Client: A tyrosine sits among the helices of this site on a bacterial adenine-specific DNA methyltransferase, with leucines and phenylalanines for company.

The target is: MDNKKEIERNNLHATIWKIADELRGAIDGWDFKQYVLGILFYRYISENLTKYINDNEHKIGDHDFNYETCNDDDVDEEMKITLIKEKGFYIKPSFLFANIVKNAEKNENLNETLETVFNNIEGSSSGYDSEKNLKGLFNDIDVNNSRLGSTTQERNKRLARILIRIIYKNMDLLILKPYINKKEIPN

The starting minibinder is: MSELLKKLKKFFAEKAKSNDWESLIEVFQDARDIIKELFDDDDDDDDEEFFEALDEFIEFLIELYKKKQ

Predicted complex (target, then binder):
């Protein structure tokens, strides 16, 4: 019948196990939990903002509009202000999770790139209601923590693997829900 | 650790109208599953406090979602 969902579920499970194997030797005593929460939050707000913008543009007739492919300079200040008031933050197109992930394995300065992205997201809320909840939010995610590896390159490779596997396996968020509901989440 | 989750609670409570709640809940359920798989055979009791806080946060999101229904 429809075995694609089962194959995707098995692939996601195998991906989680590969991540666990790669990190167990490198992350002992480190707050990797904070990395996972912070990166997945970044992915969520990136995708949520993108969907919000695309839905609005599609509703007014631009059915091919895709915020992920826009130039940063295409977003005017009034649009940014509206987004910050509605969503609590702004992420420019080049800093969207999908665009960062495209080059994550090749980016020898990924730690600096992520730090810049996170500072930009936090700074976007400055002067708005969300500022107190976003300021310093990503400070607990130490992308330069040497416990991930002995060099910046090793840290970048491990972070890129996390980002790539999260985005690659997140084509259907409902794939994980049966595992979680059966084990740990009350209805 | 709990400072991150406290900030996220306030952020999502203030922006309740603009959230895709099903996607949001699944993101943090995925996070819990990934973290648990990575630390499942760790004998550090501090991990239990983290998972309790994360479970409470996920329940907080689920309760907000139920209010939307």
């Amino acid at each position: 019948m429809d075995n694609k969902k089962e194959i995707e579920r098995n692939n996601l499970h195998a991906t989680i196990w590969k991540i666990a194997d790669e990190l167990r030797g490198a992350i002992d005593g480190w707050d990797f939990k904070q990395y996972v929460l912070g990166i997945l939050f970044y992915r969520y707000i990136s995708e949520n903002l993108t969907k919000y913008i695309n839905d609005n543009e599609h509703k007014i007739g631009d059915h091919d509009f895709n915020y992920e492919t826009c130039n940063d300079d295409d977003v005017d200040e009034e649009m940014k202000i509206t987004l910050i008031k509605e969503k609590g933050f702004y992420i420019k197109p080049s800093f969207l999770f999908a665009n960062i992930v495209k080059n994550a394995e090749k980016n020898e300065n990924l730690n600096e790139t992520l730090e810049t992205v996170f500072n930009n997201i936090e700074g976007s809320s400055s002067g708005y209601d969300s500022e107190k909840n976003l300021k310093g939010l990503f400070n607990d995610i130490d992308v330069n923590n040497s416990r991930l590896g002995s060099t910046t390159q090793e840290r970048n490779k491990r972070l890129a693997r996390i980002l790539i596997r999260i985005i690659y396996k997140n084509m259907d968020l409902l794939i994980l829900k049966p595992y979680i509901n059966k084990k740990e989440i009350p209805n | 650790m709990s400072e991150l989750l406290k900030k996220l609670k306030k952020f999502f409570a203030e922006k309740a109208k603009s959230n895709d709640w099903e996607s949001l809940i699944e993101v943090f359920q995925d996070a819990r599953d990934i973290i648990k798989e990575l630390f499942d055979d760790d004998d550090d009791d501090d991990d239990e406090e983290f998972f309790e806080a994360l479970d409470e946060f996920i329940e907080f999101l689920i309760e907000l979602y139920k209010k939307k229904q």

Consultant: That is target Tyr44, which meets the binder's first two helices and the loop between them. Every structure here is a model, and every verdict on binding is a prediction drawn from it, not a measurement.

Client: Binder Leu8 touches target Phe41 and Leu137, while binder Phe11 touches target Phe41, Phe89 and Leu134. Tell me if p.Leu8Val/p.Phe11Met compromises binding.

Consultant: Yes, predicted binding suffers. Val8 keeps only Phe41, Met11 merely grazes the target, and the binder shifts. This hydrophobic patch probably needs more bulk.

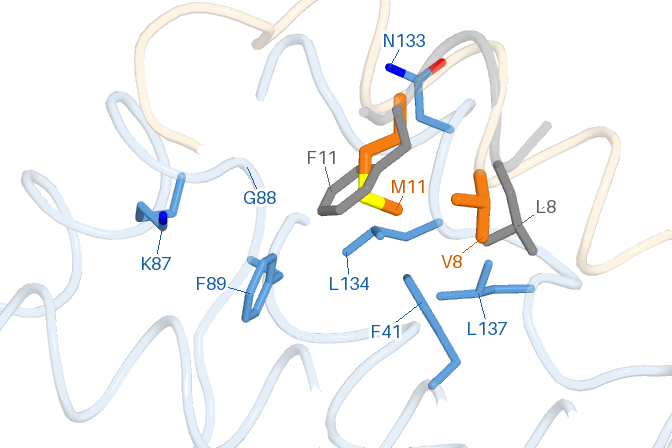
Edits p.Leu8Val/p.Phe11Met near target Phe41, Phe89 and Leu137, with old side chains gray, new ones orange and target residues blue. Here and below, any dashes link polar atoms that lie close in one sampled model; some don't hold up in repeat predictions, and the text doesn't count them.

Client: Binder Lys7 rests on target Leu137, and binder Glu14 hydrogen-bonds to target Asn133. Is the p.Lys7Glu/p.Glu14Met mutant a poorer binder than the starting design?

Consultant: Yes, it is modelled as poorer. Glu7 keeps Leu137, and Met14 lies against target Asp129, Ser130 and Asn133 without the hydrogen bond. That loss or the charge reversal may be responsible.

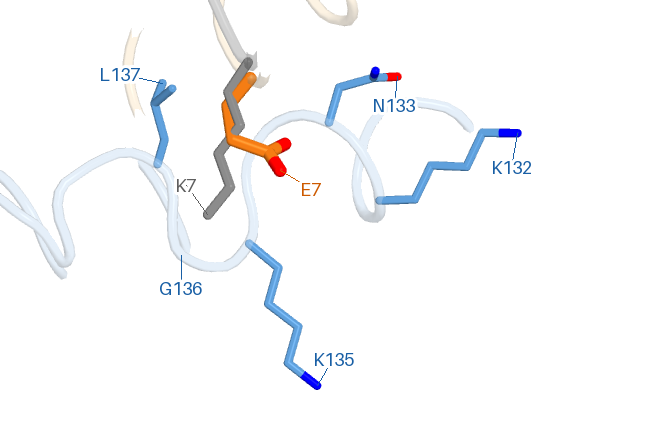
Edit p.Lys7Glu near target Gly136 and Leu137.

Client: In helix 2, binder Ala31 meets target Leu40, and binder Ile35 meets target Lys33, Val36 and Leu37. Does p.Ala31Phe/p.Ile35Phe leave binding unchanged?

Consultant: No, computed binding goes down. Phe31 reaches target Val36, Leu37 and Leu40, and Phe35 reaches target Phe32 and Val36, but the binder moves and its Asn19 loses a hydrogen bond to target Tyr44. Two rings may crowd this face.

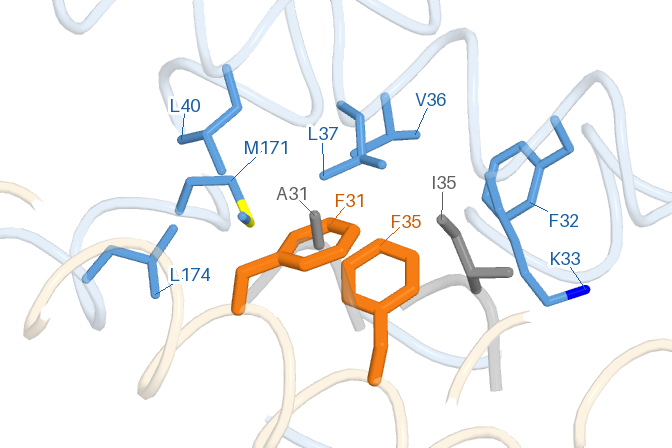
Edits p.Ala31Phe/p.Ile35Phe near target Phe32, Val36 and Leu40.

Client: Binder Leu24 touches target Tyr44, and binder Leu38 touches target Ile19, Ala20 and Phe32. Tell me whether p.Leu24Ala/p.Leu38Tyr leaves binding better or worse.

Consultant: Better, by prediction, so this becomes the current lead. Ala24 still touches Tyr44, now joined by binder Ser23. Tyr38 contacts target Ile16, Trp17, Ala20 and Phe32, and its backbone hydrogen-bonds to target Arg24. Closer seating at Tyr44 or the broader ring could explain the gain.

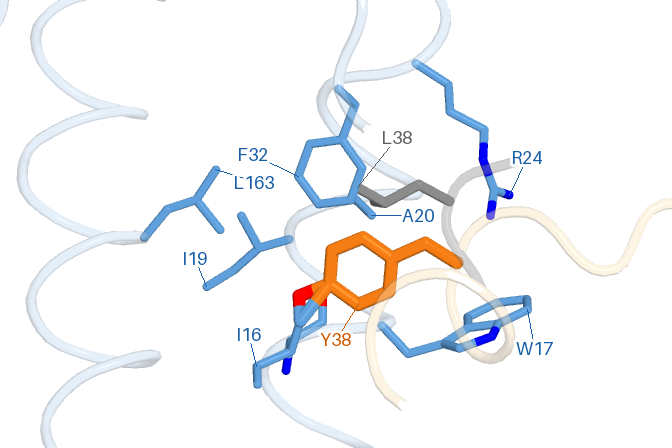
Edit p.Leu38Tyr near target Trp17, Arg24 and Phe32.

Client: Binder Phe28 lies against target Leu37 and Phe41, and binder Ile35 against target Lys33 and Val36. Tell me if p.Phe28Ile/p.Ile35Glu compromises binding.

Consultant: Yes, severely in the prediction. The binder cannot be placed reliably, so its new contacts are unknown. Removing a central ring while putting a charge against nonpolar surface plausibly disrupts the interface.

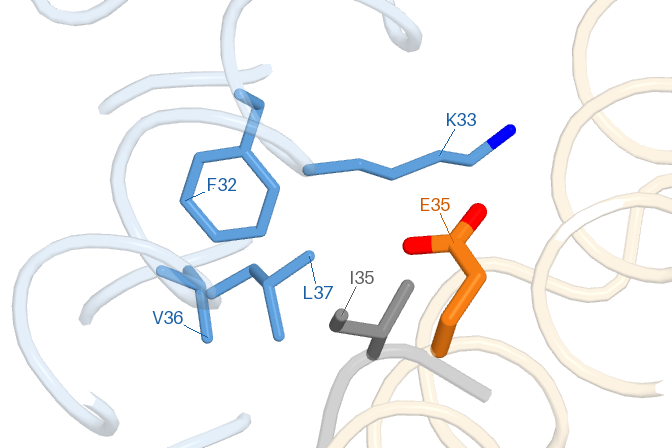
Edit p.Ile35Glu with target Lys33, Val36 and Leu37.

Client: Binder Leu5 touches target Leu37. Binder Lys7 now contacts target Gly136 and Leu137, hydrogen-bonds to the Gly136 backbone and forms a salt bridge with target Asp140. Is p.Leu5Val/p.Lys7His a poorer binder than the current lead?

Consultant: Yes, it is predicted to be far poorer. Val5 has no stable contact, and His7 keeps the packing but neither polar interaction. Both replacements may be too short, and histidine is mostly uncharged.

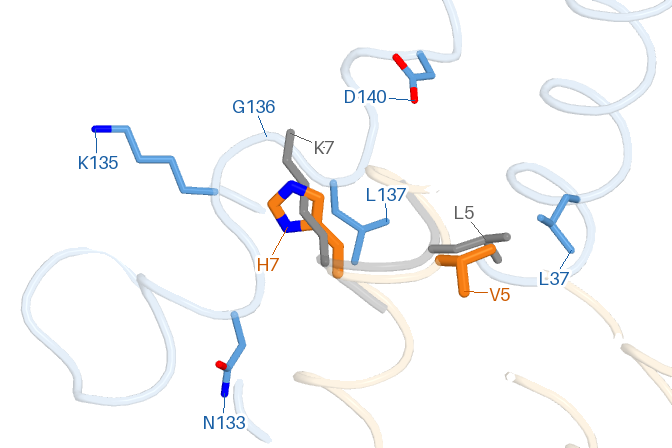
Edits p.Leu5Val/p.Lys7His near target Leu37, Gly136 and Asp140.

Client: Binder Ala24 sits on target Tyr44, and binder Phe39 on target Arg24, Phe32 and Lys33. Does p.Ala24Met/p.Phe39Ile leave binding unchanged?

Consultant: No, modelled binding drops sharply. Met24 keeps Tyr44, but binder Ser23 loses it, and Ile39 reaches only Lys33. Binder Lys7 also loses its salt bridge. The missing ring, the added bulk at 24, or both may be to blame.

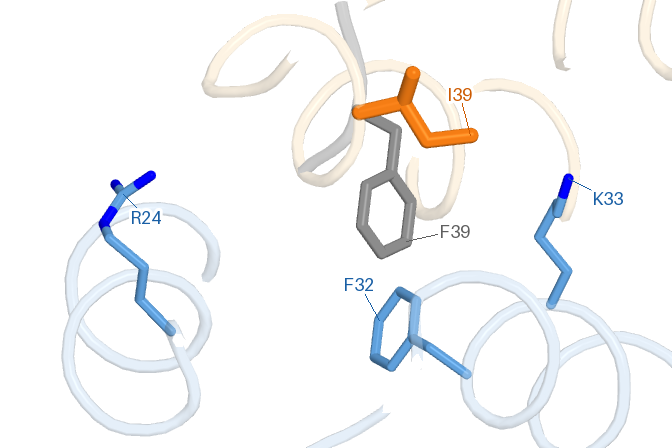
Edit p.Phe39Ile near target Arg24, Phe32 and Lys33.

Client: Binder Lys7 engages target Gly136, Leu137 and Asp140, while binder Val27 touches target Leu40 and Tyr44. Tell me whether p.Lys7Arg/p.Val27Thr binds better or worse than the current lead.

Consultant: Better in the prediction, and both edits carry forward. Each new residue keeps its predecessor's contacts, binder Glu14 regains its hydrogen bond to target Asn133, and binder Ile34 reaches target Lys169. Arginine's broad charged tip may suit the backbone and Asp140 together, though threonine could also contribute.

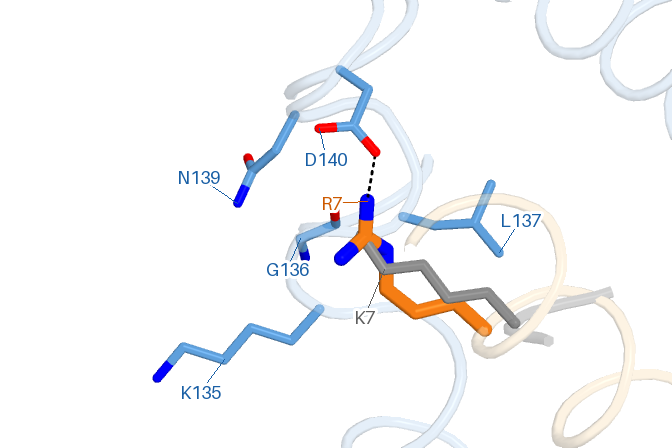
Edit p.Lys7Arg near target Gly136, Leu137 and Asp140.

Client: Binder Leu4 touches target Leu37 and hydrogen-bonds through its backbone to target Asp140. Binder Asp43 has no lasting contact. Tell me if p.Leu4Ile/p.Asp43Leu compromises binding.

Consultant: No, predicted binding is intact, and the current lead stays. Ile4 preserves both interactions and Leu43 remains unengaged, which probably explains the tie.

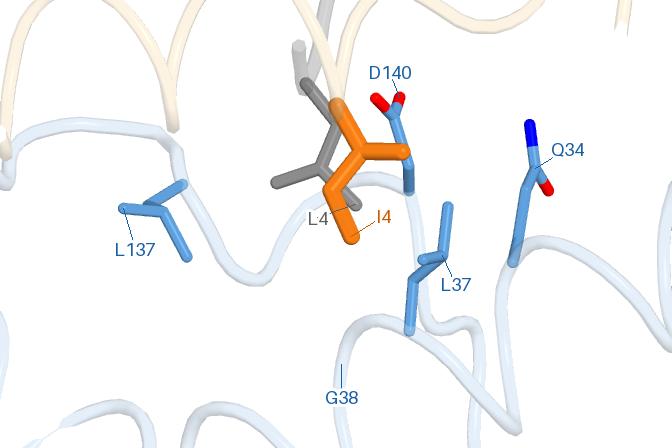
Edit p.Leu4Ile near target Leu37 and Asp140.

Client: Binder Phe28 meets target Leu37 and Phe41. Binder Tyr38 now touches target Leu23 and Phe32, hydrogen-bonding to Leu23 and Arg24. Is p.Phe28Tyr/p.Tyr38Leu a poorer binder?

Consultant: Yes, it is expected to be poorer. Tyr28 adds a hydrogen bond to the Leu37 backbone. Leu38 contacts target Ile19, Ala20, Leu23 and Phe32 but forms neither hydrogen bond, and binder Arg7 loses its salt bridge. Those losses, or burying a hydroxyl at 28, may outweigh the gain.

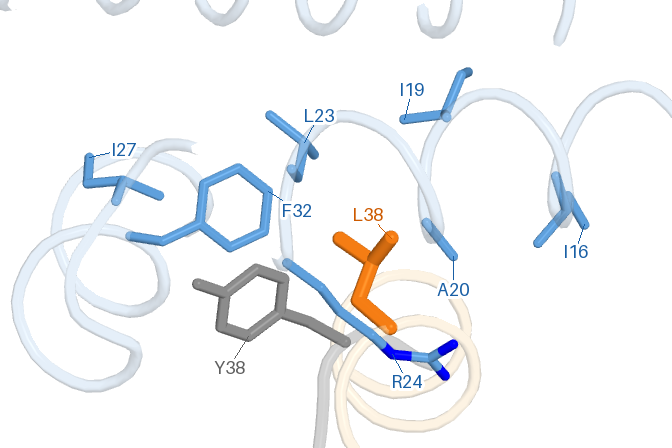
Edit p.Tyr38Leu near target Leu23, Arg24 and Phe32.

Client: Binder Leu5 rests on target Leu37, and binder Phe39 now on target Gly29 and Lys33. Does p.Leu5Lys/p.Phe39Leu leave binding unchanged?

Consultant: No, computed binding falls. Lys5 finds no consistent partner and Leu39 only brushes Lys33, so lost nonpolar contact is the likely cause.

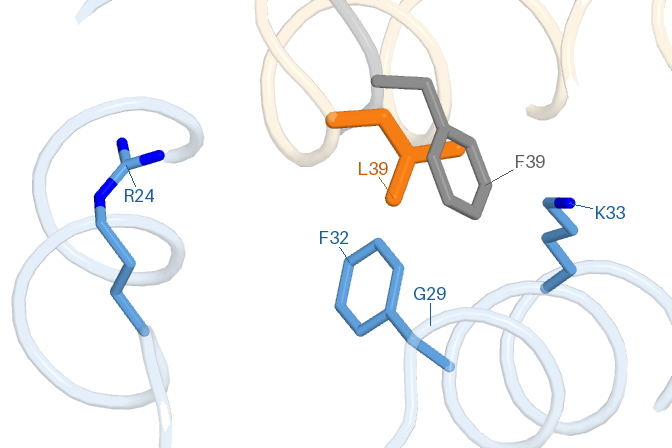
Edit p.Phe39Leu near target Gly29 and Lys33.

Client: Binder Ser2 and Glu3 just graze target Gln34 and Asp140, respectively. Tell me whether p.Ser2Asn/p.Glu3Lys leaves binding better or worse.

Consultant: Neither; predicted binding is about equal, and the edits are not kept. The same faint contacts remain, suggesting these positions are peripheral.

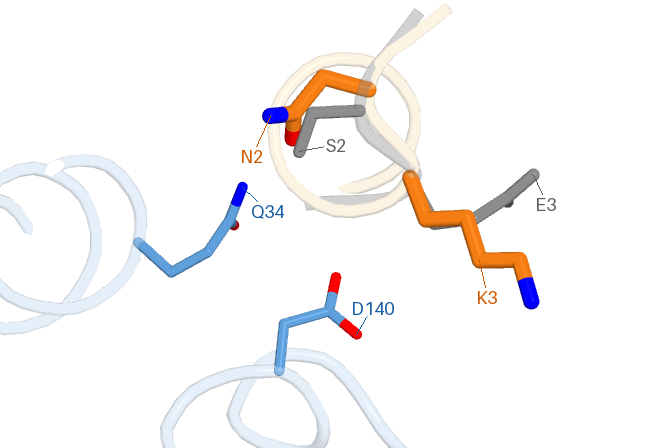
Edits p.Ser2Asn/p.Glu3Lys near target Gln34 and Asp140.

Client: Binder Lys15 hydrogen-bonds to the target's Lys85 backbone and touches its Lys87. Binder Glu26 has no regular partner. Tell me if p.Lys15Arg/p.Glu26Lys compromises binding.

Consultant: No, modelled binding holds about level, so the current lead stands. Arg15 trades the Lys87 contact for a hydrogen bond to the target's Glu86 backbone, perhaps an even exchange. Lys26 only skims target Leu174.

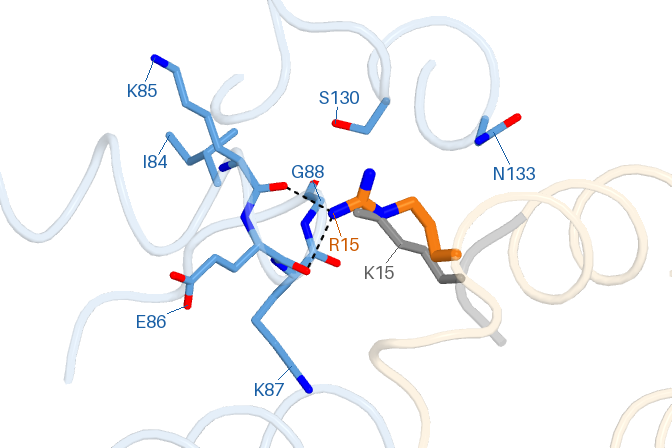
Edit p.Lys15Arg near target Lys85, Glu86 and Lys87.

Client: In a binder loop, Asp41 forms a salt bridge with target Arg24, which Asp42 brushes. Is p.Asp41Tyr/p.Asp42His a poorer binder?

Consultant: No, it is predicted to be roughly equivalent, and is not adopted. Tyr41 contacts target Trp17, Ala20 and Asp21, and His42 hydrogen-bonds to target Ala20, Asp21 and Arg24. These additions may only offset the lost salt bridge.

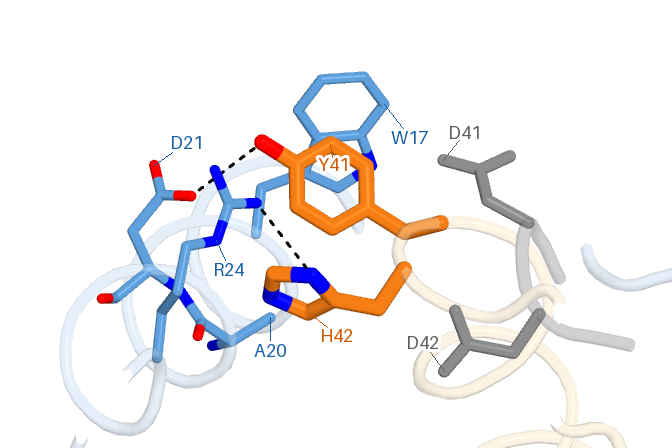
Edits p.Asp41Tyr/p.Asp42His near target Trp17, Asp21 and Arg24, with the old binder overlaid on the new pose.

Client: Binder Ser18 hydrogen-bonds to target Glu86 and Lys87, and binder Asp33 pairs with target Lys169. Does p.Ser18Asn/p.Asp33Arg leave binding unchanged?

Consultant: Yes, about unchanged by prediction, so neither edit is kept. Asn18 retains serine's contacts, while Arg33 loses the salt bridge and approaches the like charge of target Lys177. The contacts do not explain why that costs so little.

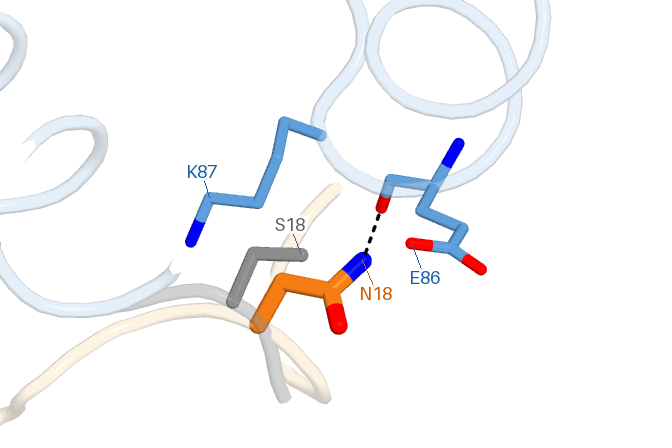
Edit p.Ser18Asn near target Glu86 and Lys87.

Client: Which design comes out best?

Consultant: The one carrying p.Lys7Arg/p.Leu24Ala/p.Val27Thr/p.Leu38Tyr. Its interface is modelled confidently, and it is predicted to bind far better than the start.

Its sequence is: MSELLKRLKKFFAEKAKSNDWESAIETFQDARDIIKEYFDDDDDDDDEEFFEALDEFIEFLIELYKKKQ

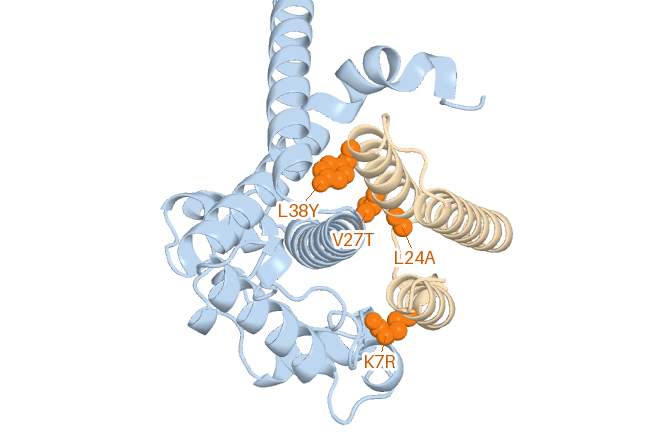
The final complex, with the target pale blue, the binder pale orange and side chains that differ from the start as orange spheres.

Client: What does this target want from a binder?

Consultant: The edits come in pairs, so individual preferences are inferences. The predictions favor a hydrophobic core: binder Leu5, Leu8, Phe11 and Phe28 over target Leu37, Phe41 and their neighbours, with binder Ile35 and Phe39 by target Lys33. Around it, they favor a long, positive side chain at binder position 7 for target Asp140, and tyrosine at 38 near target Phe32. Small binder residues, Ala24 and Thr27, accompany those gains at target Tyr44.

They disfavor shrinking the core side chains, adding rings at both 31 and 35, or placing charges at 5 or 35. The changes tried at the binder's N-terminus, acidic loop and polar rim make little predicted difference, even when they add contacts.